# Mutating a nanobody against a Nocardioides anti-anti-sigma factor

The target is an anti-anti-sigma regulatory factor from Nocardioides.

Target sequence: MGTITWEAGQHRLRLAGRFEEGDRGAVEDALAAIGDPGPVFIVDLTAVDSLDPSVVEILAACERAEGCRVSVLRRSGSEVDRMLSERGA

Starting nanobody, numbered sequentially rather than by an antibody scheme: EVQLQASGGGLVQAGGSLRLSCAASRSISDFAIMGWYRQAPGKQRELVASINSKGRTYYPDSVKGRFAISRDNAENTVYLQMNSLKPEDTAVYYCNTITLDGEEFWGQGTQVTVSS

This is the structural model for those sequences.
Amino acid sequence: MGTITWEAGQHRLRLAGRFEEGDRGAVEDALAAIGDPGPVFIVDLTAVDSLDPSVVEILAACERAEGCRVSVLRRSGSEVDRMLSERGA
Amino acid sequence: EVQLQASGGGLVQAGGSLRLSCAASRSISDFAIMGWYRQAPGKQRELVASINSKGRTYYPDSVKGRFAISRDNAENTVYLQMNSLKPEDTAVYYCNTITLDGEEFWGQGTQVTVSS
């Protein structure tokens, strides 16, 4: 299972490693803070190797919605980037 | 790469105001977050204001209500308006950014000195 780290100084929720379907609940709990208003400004996926499609959809929906005011970071050309782009993010 | 140029520091009396500018060499619409940090001698660098690409802002309690961050996409510049300045605000102020691709860049500091 991957790691979820809260970096309060940068308002950054950082995910690293692999996240499978069984990890969805923990990731969804951490992502509950991405709403507006809320403390999370950045969801940083640049260290994610793989991410369950249901989690990708939560983040993509946020990127599409005007009311979800977080920035989602990922490496250009990565699998995560491709999955988000496929979903209109 | 991204270059950030911080300016606007100076000497000001307590209760006064200053406006810091952070000019970027590229469009700031592509930055995930821009922030102002400060560091006084012998202390750790601390965040005093941030603004993300969606316009959400943050301020710690020590400056909330006195400092205001804003951005001007047309000028590629982020501002820090500092009001009701106190001697404890004396520090070198730095701007930084984290891009949407996850890279971090820092500007050179600008000195702010608040005299009593």

All structures and binding effects here are model predictions, so experiments might show something different.

## R56H+L100S+E104L

R56H+L100S+E104L is predicted to make the nanobody bind better, and this mutant becomes the template for further mutations. In CDR2, His56 lies against target Arg69, as the arginine did. In CDR3, Ser100 stays peripheral, while Leu104 replaces a hydrogen bond to target Gln10 with packing. Removing a positive charge beside Arg69 may help, but the mutations' effects cannot be separated.

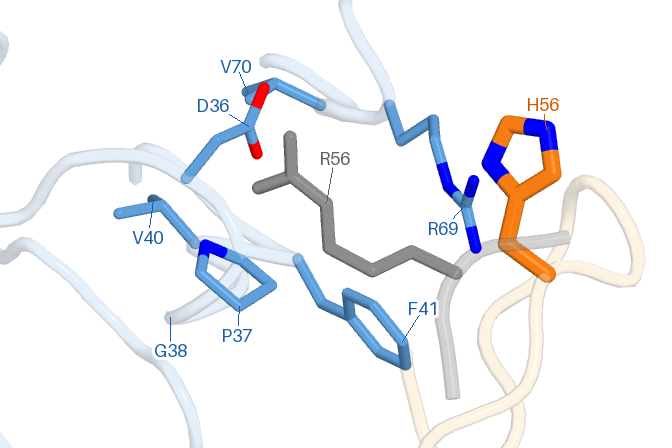
R56H near target Phe41 and Arg69, with the old side chain gray, the new one orange and target residues blue. These views use one predicted model apiece and draw its polar contacts as dashes; the text counts only contacts that most of the models share.

## I98M+S100L+L104F

The call for I98M+S100L+L104F is that predicted binding is far down. In the template, Ile98 rests against target Gln10, Arg12 and Ile42, and Leu104 against Gln10. The mutant cannot be placed reliably on the target, so there are no new contacts to show which CDR3 change is responsible.

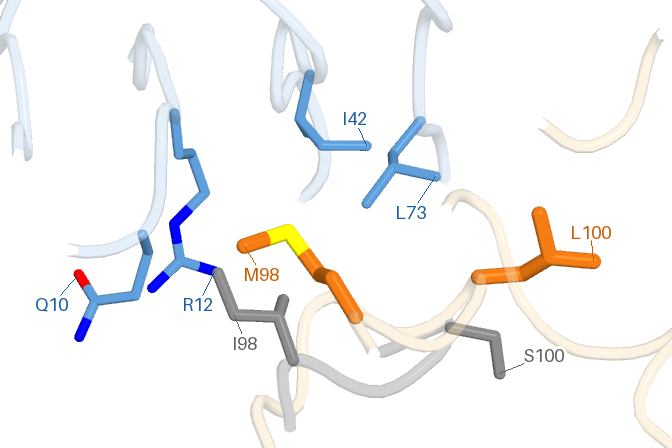
I98M+S100L with target Gln10, Arg12, Ile42 and Leu73.

## N96D

Mutant N96D comes back with computed affinity about flat, and is not kept. Either side chain at this CDR3 position only grazes target Gln10. CDR2 picks up contacts with target Phe41, Glu63 and Arg69, to no evident benefit.

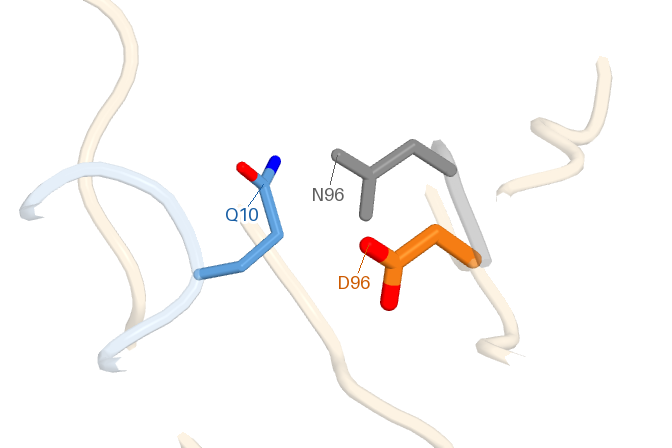
N96D beside target Gln10.

## I33F

Swapped into the template, I33F greatly boosts predicted binding and is carried forward. This CDR1 side chain keeps its packing against target Phe41 and Ile42 and now reaches Gln10 too. Hydrogen bonds also appear from framework Tyr37 to Gln10, and from binder Asn52 to the target backbone at Phe41 and Arg69, although binder Tyr58 leaves target Pro39. The larger ring probably fills the space better and seats its neighbours.

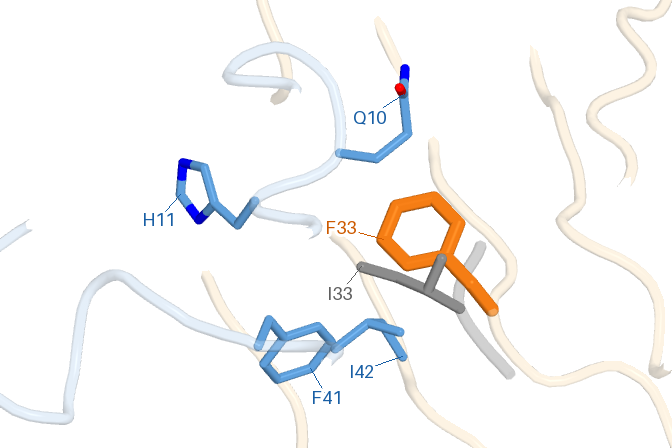
I33F among target Gln10, His11, Phe41 and Ile42.

## S50F

S50F makes the nanobody bind far worse in the model. Ser50 in CDR2 only brushes target Phe41, whereas phenylalanine packs against it. In exchange, binder Phe33 loses Phe41, and binder Tyr37 and Asn52 lose their hydrogen bonds to target Gln10 and the Phe41 backbone, respectively. The new ring seems to compete for a surface already in use.

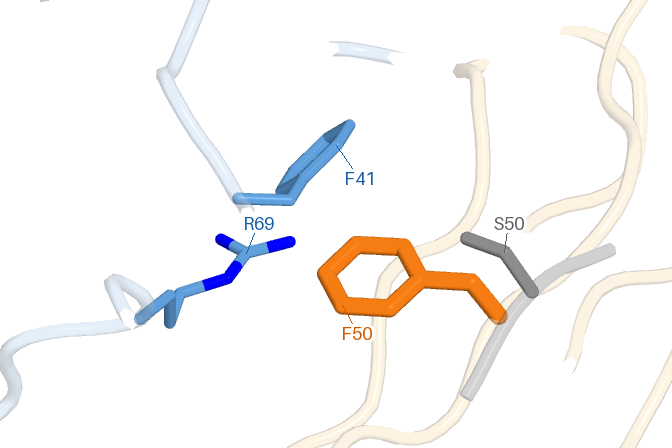
S50F near target Phe41 and Arg69.

## Y58R

For Y58R, the prediction is essentially level binding, so the template keeps tyrosine. Tyr58 in CDR2 lies against target His11 and Phe41. With arginine the nanobody shifts, and the side chain runs along target Val40, Cys68, Val70 and Ser71, forming a salt bridge to Glu63 and a hydrogen bond to the Val70 backbone. Binder Phe33 meanwhile trades target Gln10 and Phe41 for Leu73. The gains and losses apparently cancel.

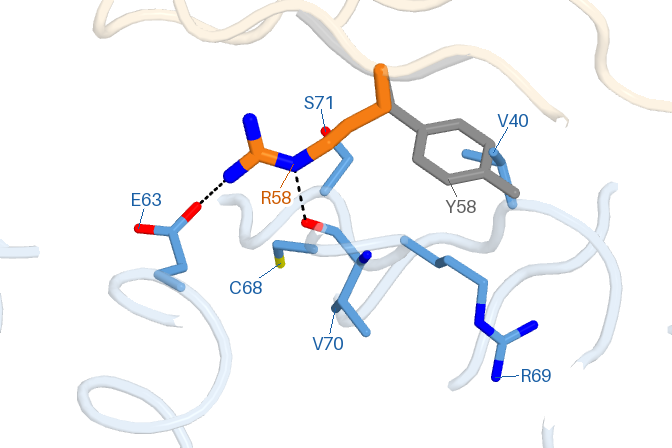
Y58R, with the old binder laid onto the new pose, near target Val40, Glu63, Cys68, Val70 and Ser71.

## A32M

Mutant A32M registers a steep fall in computed affinity and is dropped. Ala32 in CDR1 sets its methyl group against target Leu73, and with methionine no trustworthy complex emerges. A hydrophobic neighbour could suit methionine chemically, so lack of room is the likelier problem.

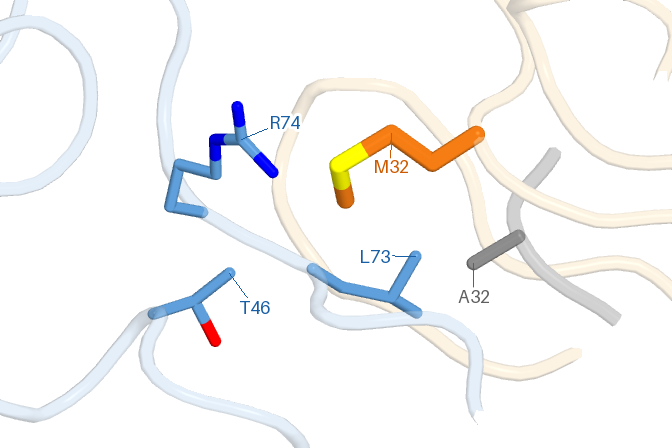
A32M with target Thr46, Leu73 and Arg74.

## H56N

Placed in the template, H56N severely impairs modelled binding. His56 contacts target Phe41 and Arg69 and hydrogen-bonds to the Arg69 backbone; asparagine retains only the Arg69 packing. Framework Leu47 gains contact with Phe41, but binder Phe33 and Tyr37 lose interactions with target Gln10, and binder Asn52 loses its bond to the Phe41 backbone. The histidine ring may brace this region in a way a small amide cannot.

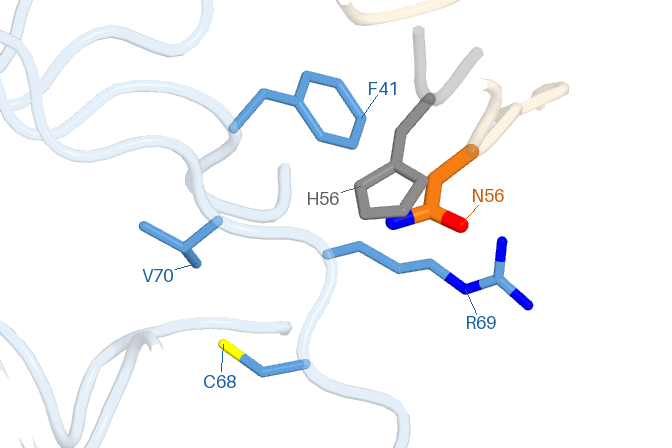
H56N beside target Phe41, Cys68, Arg69 and Val70.

## N96D on the Phe33 template

N96D is now expected to make the nanobody bind better, and it joins the template. Where Asn96 hardly meets target Gln10, aspartate forms a hydrogen bond to it. Binder Tyr37 gives up its own bond to Gln10, and binder Ser53 and His56 lose theirs to target Ser71 and the Arg69 backbone.

A carboxylate is a good acceptor for a glutamine amide. Since only I33F distinguishes this mutant from the earlier N96D, Phe33 presumably positions the partners so that they can pair.

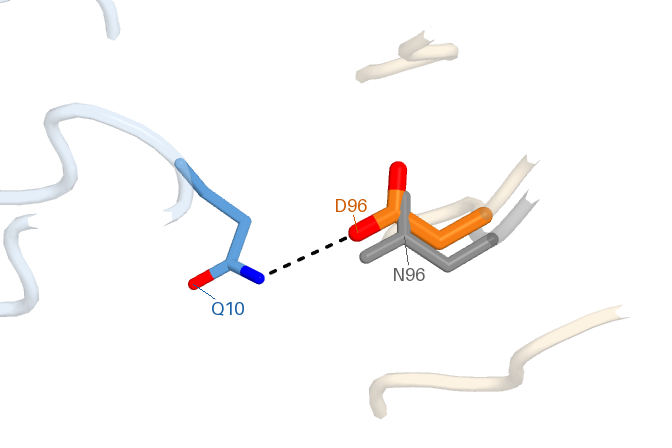
N96D next to target Gln10.

## S53M

The verdict on S53M is little change in predicted binding, and serine stays. Ser53 in CDR2 skims target Ser71, and methionine merely skims Leu73 as well. The extra length appears to find no real packing.

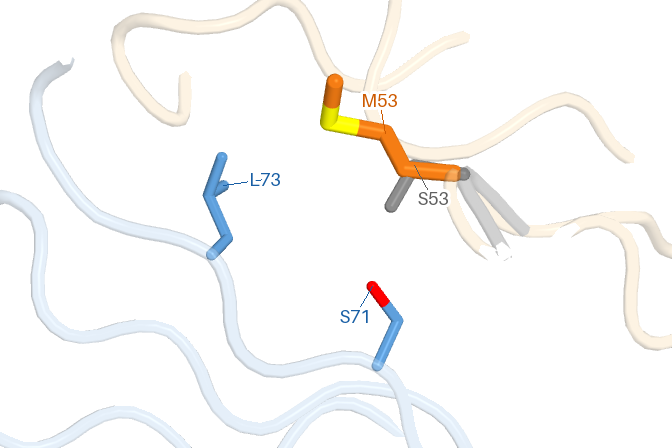
S53M near target Ser71 and Leu73.

## F33V

Mutant F33V shows computed affinity sharply down. Phenylalanine spans target Gln10, Phe41 and Ile42, but valine reaches only Ile42. CDR2 also loosens: Asn52 loses its bond to the Phe41 backbone and its packing on target Ser71, and Lys54 leaves target Glu63. Hydrophobicity without reach seems insufficient here.

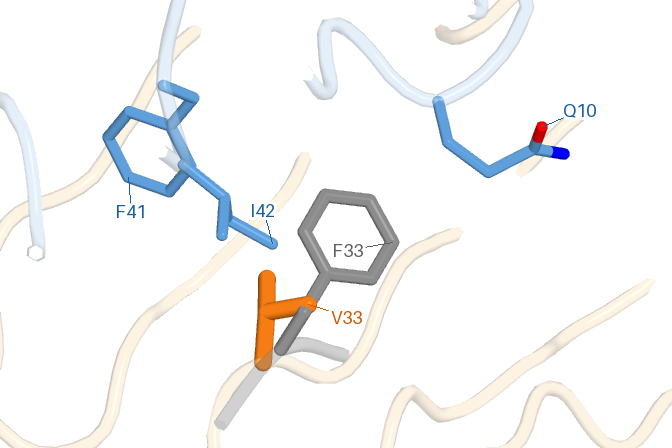
F33V with target Gln10, Phe41 and Ile42.

## A32M on the Asp96 template

Introduced into this template, A32M again badly weakens predicted binding. Alanine still sits against target Leu73, and the methionine mutant again lacks a dependable bound structure. Asp96 does nothing to relieve the apparent crowding.

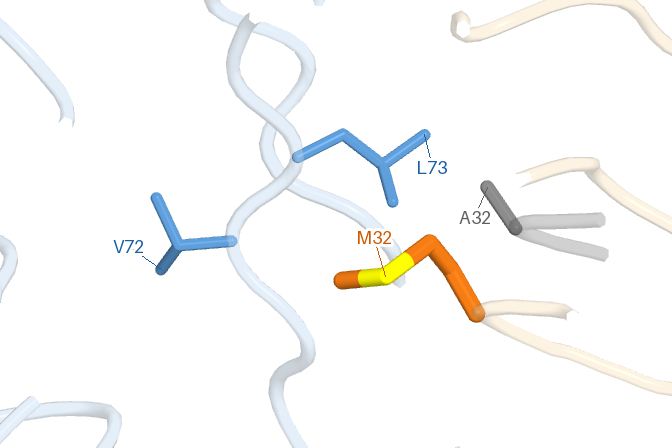
A32M beside target Val72 and Leu73.

## G102T

G102T is predicted to make the nanobody bind much worse. Gly102 in CDR3 hydrogen-bonds through its backbone to target Arg12, whereas the threonine mutant settles into no convincing position. A beta-branched side chain could distort the loop or obstruct its approach.

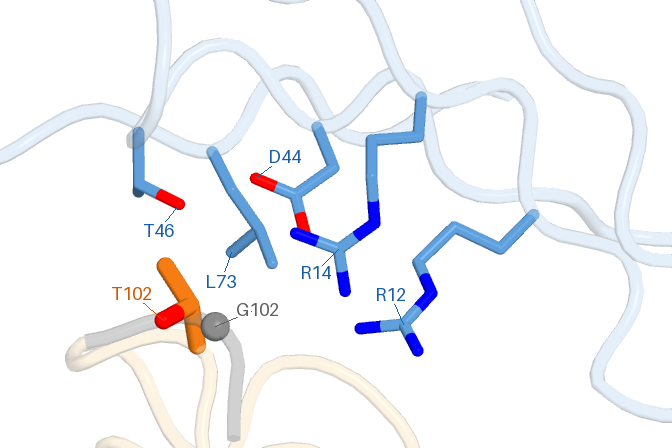
G102T near target Arg12, Arg14, Asp44 and Thr46.

## G102N

The call on G102N is also a large drop in modelled binding, so glycine stays. The complex is too uncertain to say whether the bond to target Arg12 survives. Asparagine tolerates many backbone angles typical of glycine, which hints that side-chain bulk itself is the trouble.

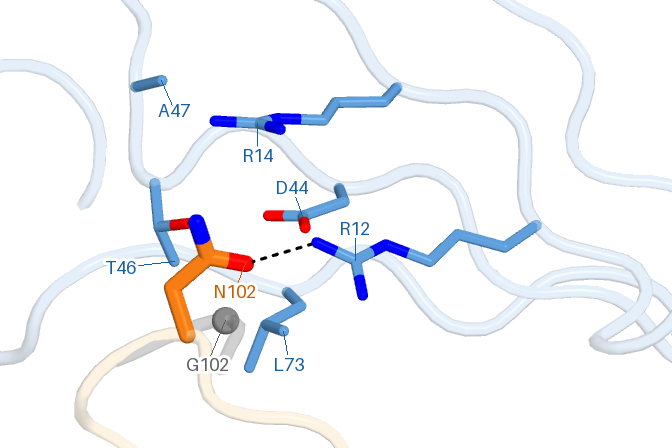
G102N near target Arg12, Asp44, Thr46 and Ala47.

## F33M+I51W+H56W

Mutant F33M+I51W+H56W returns a lower computed affinity and is set aside. Met33 holds target Gln10 and Ile42 but loses Phe41. Ile51 in CDR2 was marginally touching Phe41, and Trp51 makes no consistent contact. Trp56 keeps target Arg69 but exchanges Phe41 for Val40.

Binder Ser53 and Lys54 gain hydrogen bonds, while binder Tyr37 loses its bond to the target Gly9 backbone and Lys54 leaves target Glu63. Retreat from Phe41 is a plausible cause, though no single mutation can be blamed.

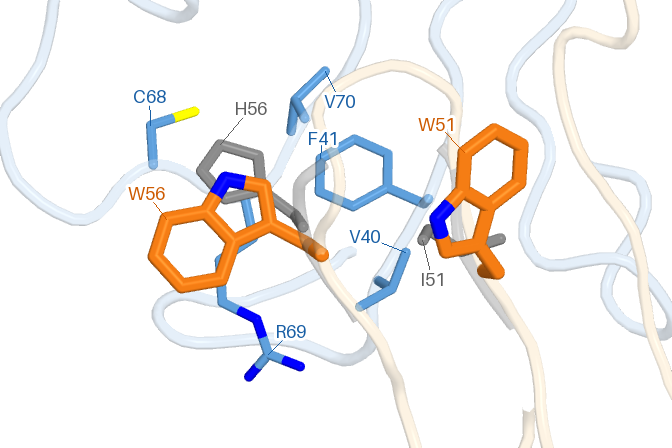
I51W+H56W with target Val40, Phe41 and Arg69.

## L104F

Swapped into the template alone, L104F strongly impairs predicted binding. Both side chains lie against target Gln10, and the loss of contact between binder His56 and target Phe41 hardly explains so large an effect. The mutation may also have contributed to the result for I98M+S100L+L104F, although that template was different.

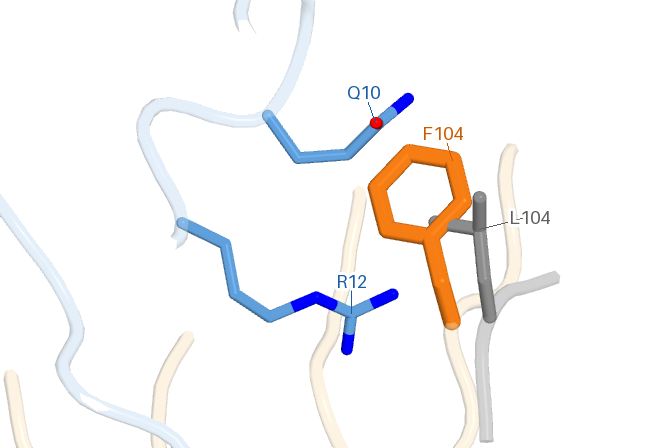
L104F beside target Gln10 and Arg12.

## What the target wants from a binder

The best design carries I33F+R56H+N96D+L100S+E104L. It has a confidently modelled interface and is predicted to bind far better than the starting nanobody.

Final sequence: EVQLQASGGGLVQAGGSLRLSCAASRSISDFAFMGWYRQAPGKQRELVASINSKGHTYYPDSVKGRFAISRDNAENTVYLQMNSLKPEDTAVYYCDTITSDGELFWGQGTQVTVSS

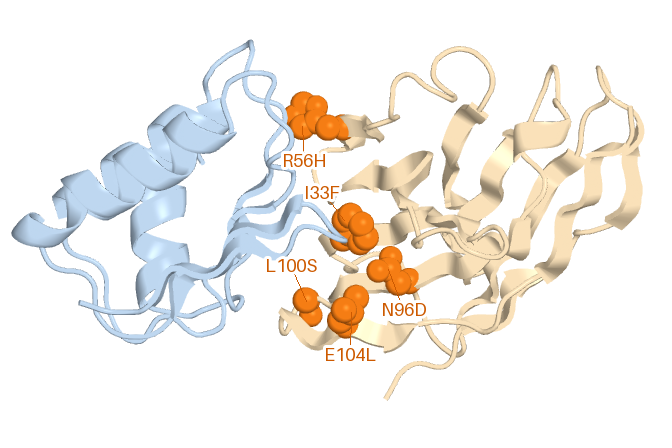
The final complex, with the target pale blue, the binder pale orange and side chains that differ from the start as orange spheres.

The predictions favor a binder built around target Phe41 and Gln10. Phenylalanine at binder position 33 bridges them and covers target Ile42, outperforming isoleucine and valine. Around Phe41, the preferred CDR2 has a small Ser50 and the rings of His56 and Tyr58, with Asn52 bonding to the target backbone and Lys54 lying against target Glu63 and Ser71. Around Gln10, the binder does best with an acceptor, Asp96, once Phe33 is present, alongside aliphatic Ile98 and Leu104.

Small residues are favored where the chains appear to come close: binder Ala32 against target Leu73, and binder Gly102 at target Arg12. Hydrogen bonds from binder Tyr37 to the target Gly9 backbone, and from the binder Asp101 backbone to target Thr46, complete the interface.

The predictions argue against adding bulk at binder positions 32, 50 and 102, placing phenylalanine at 104, or shrinking the rings at 33 and 56. New contacts, even a salt bridge, bring no predicted gain in the mutants that pull Phe33 away from target Phe41.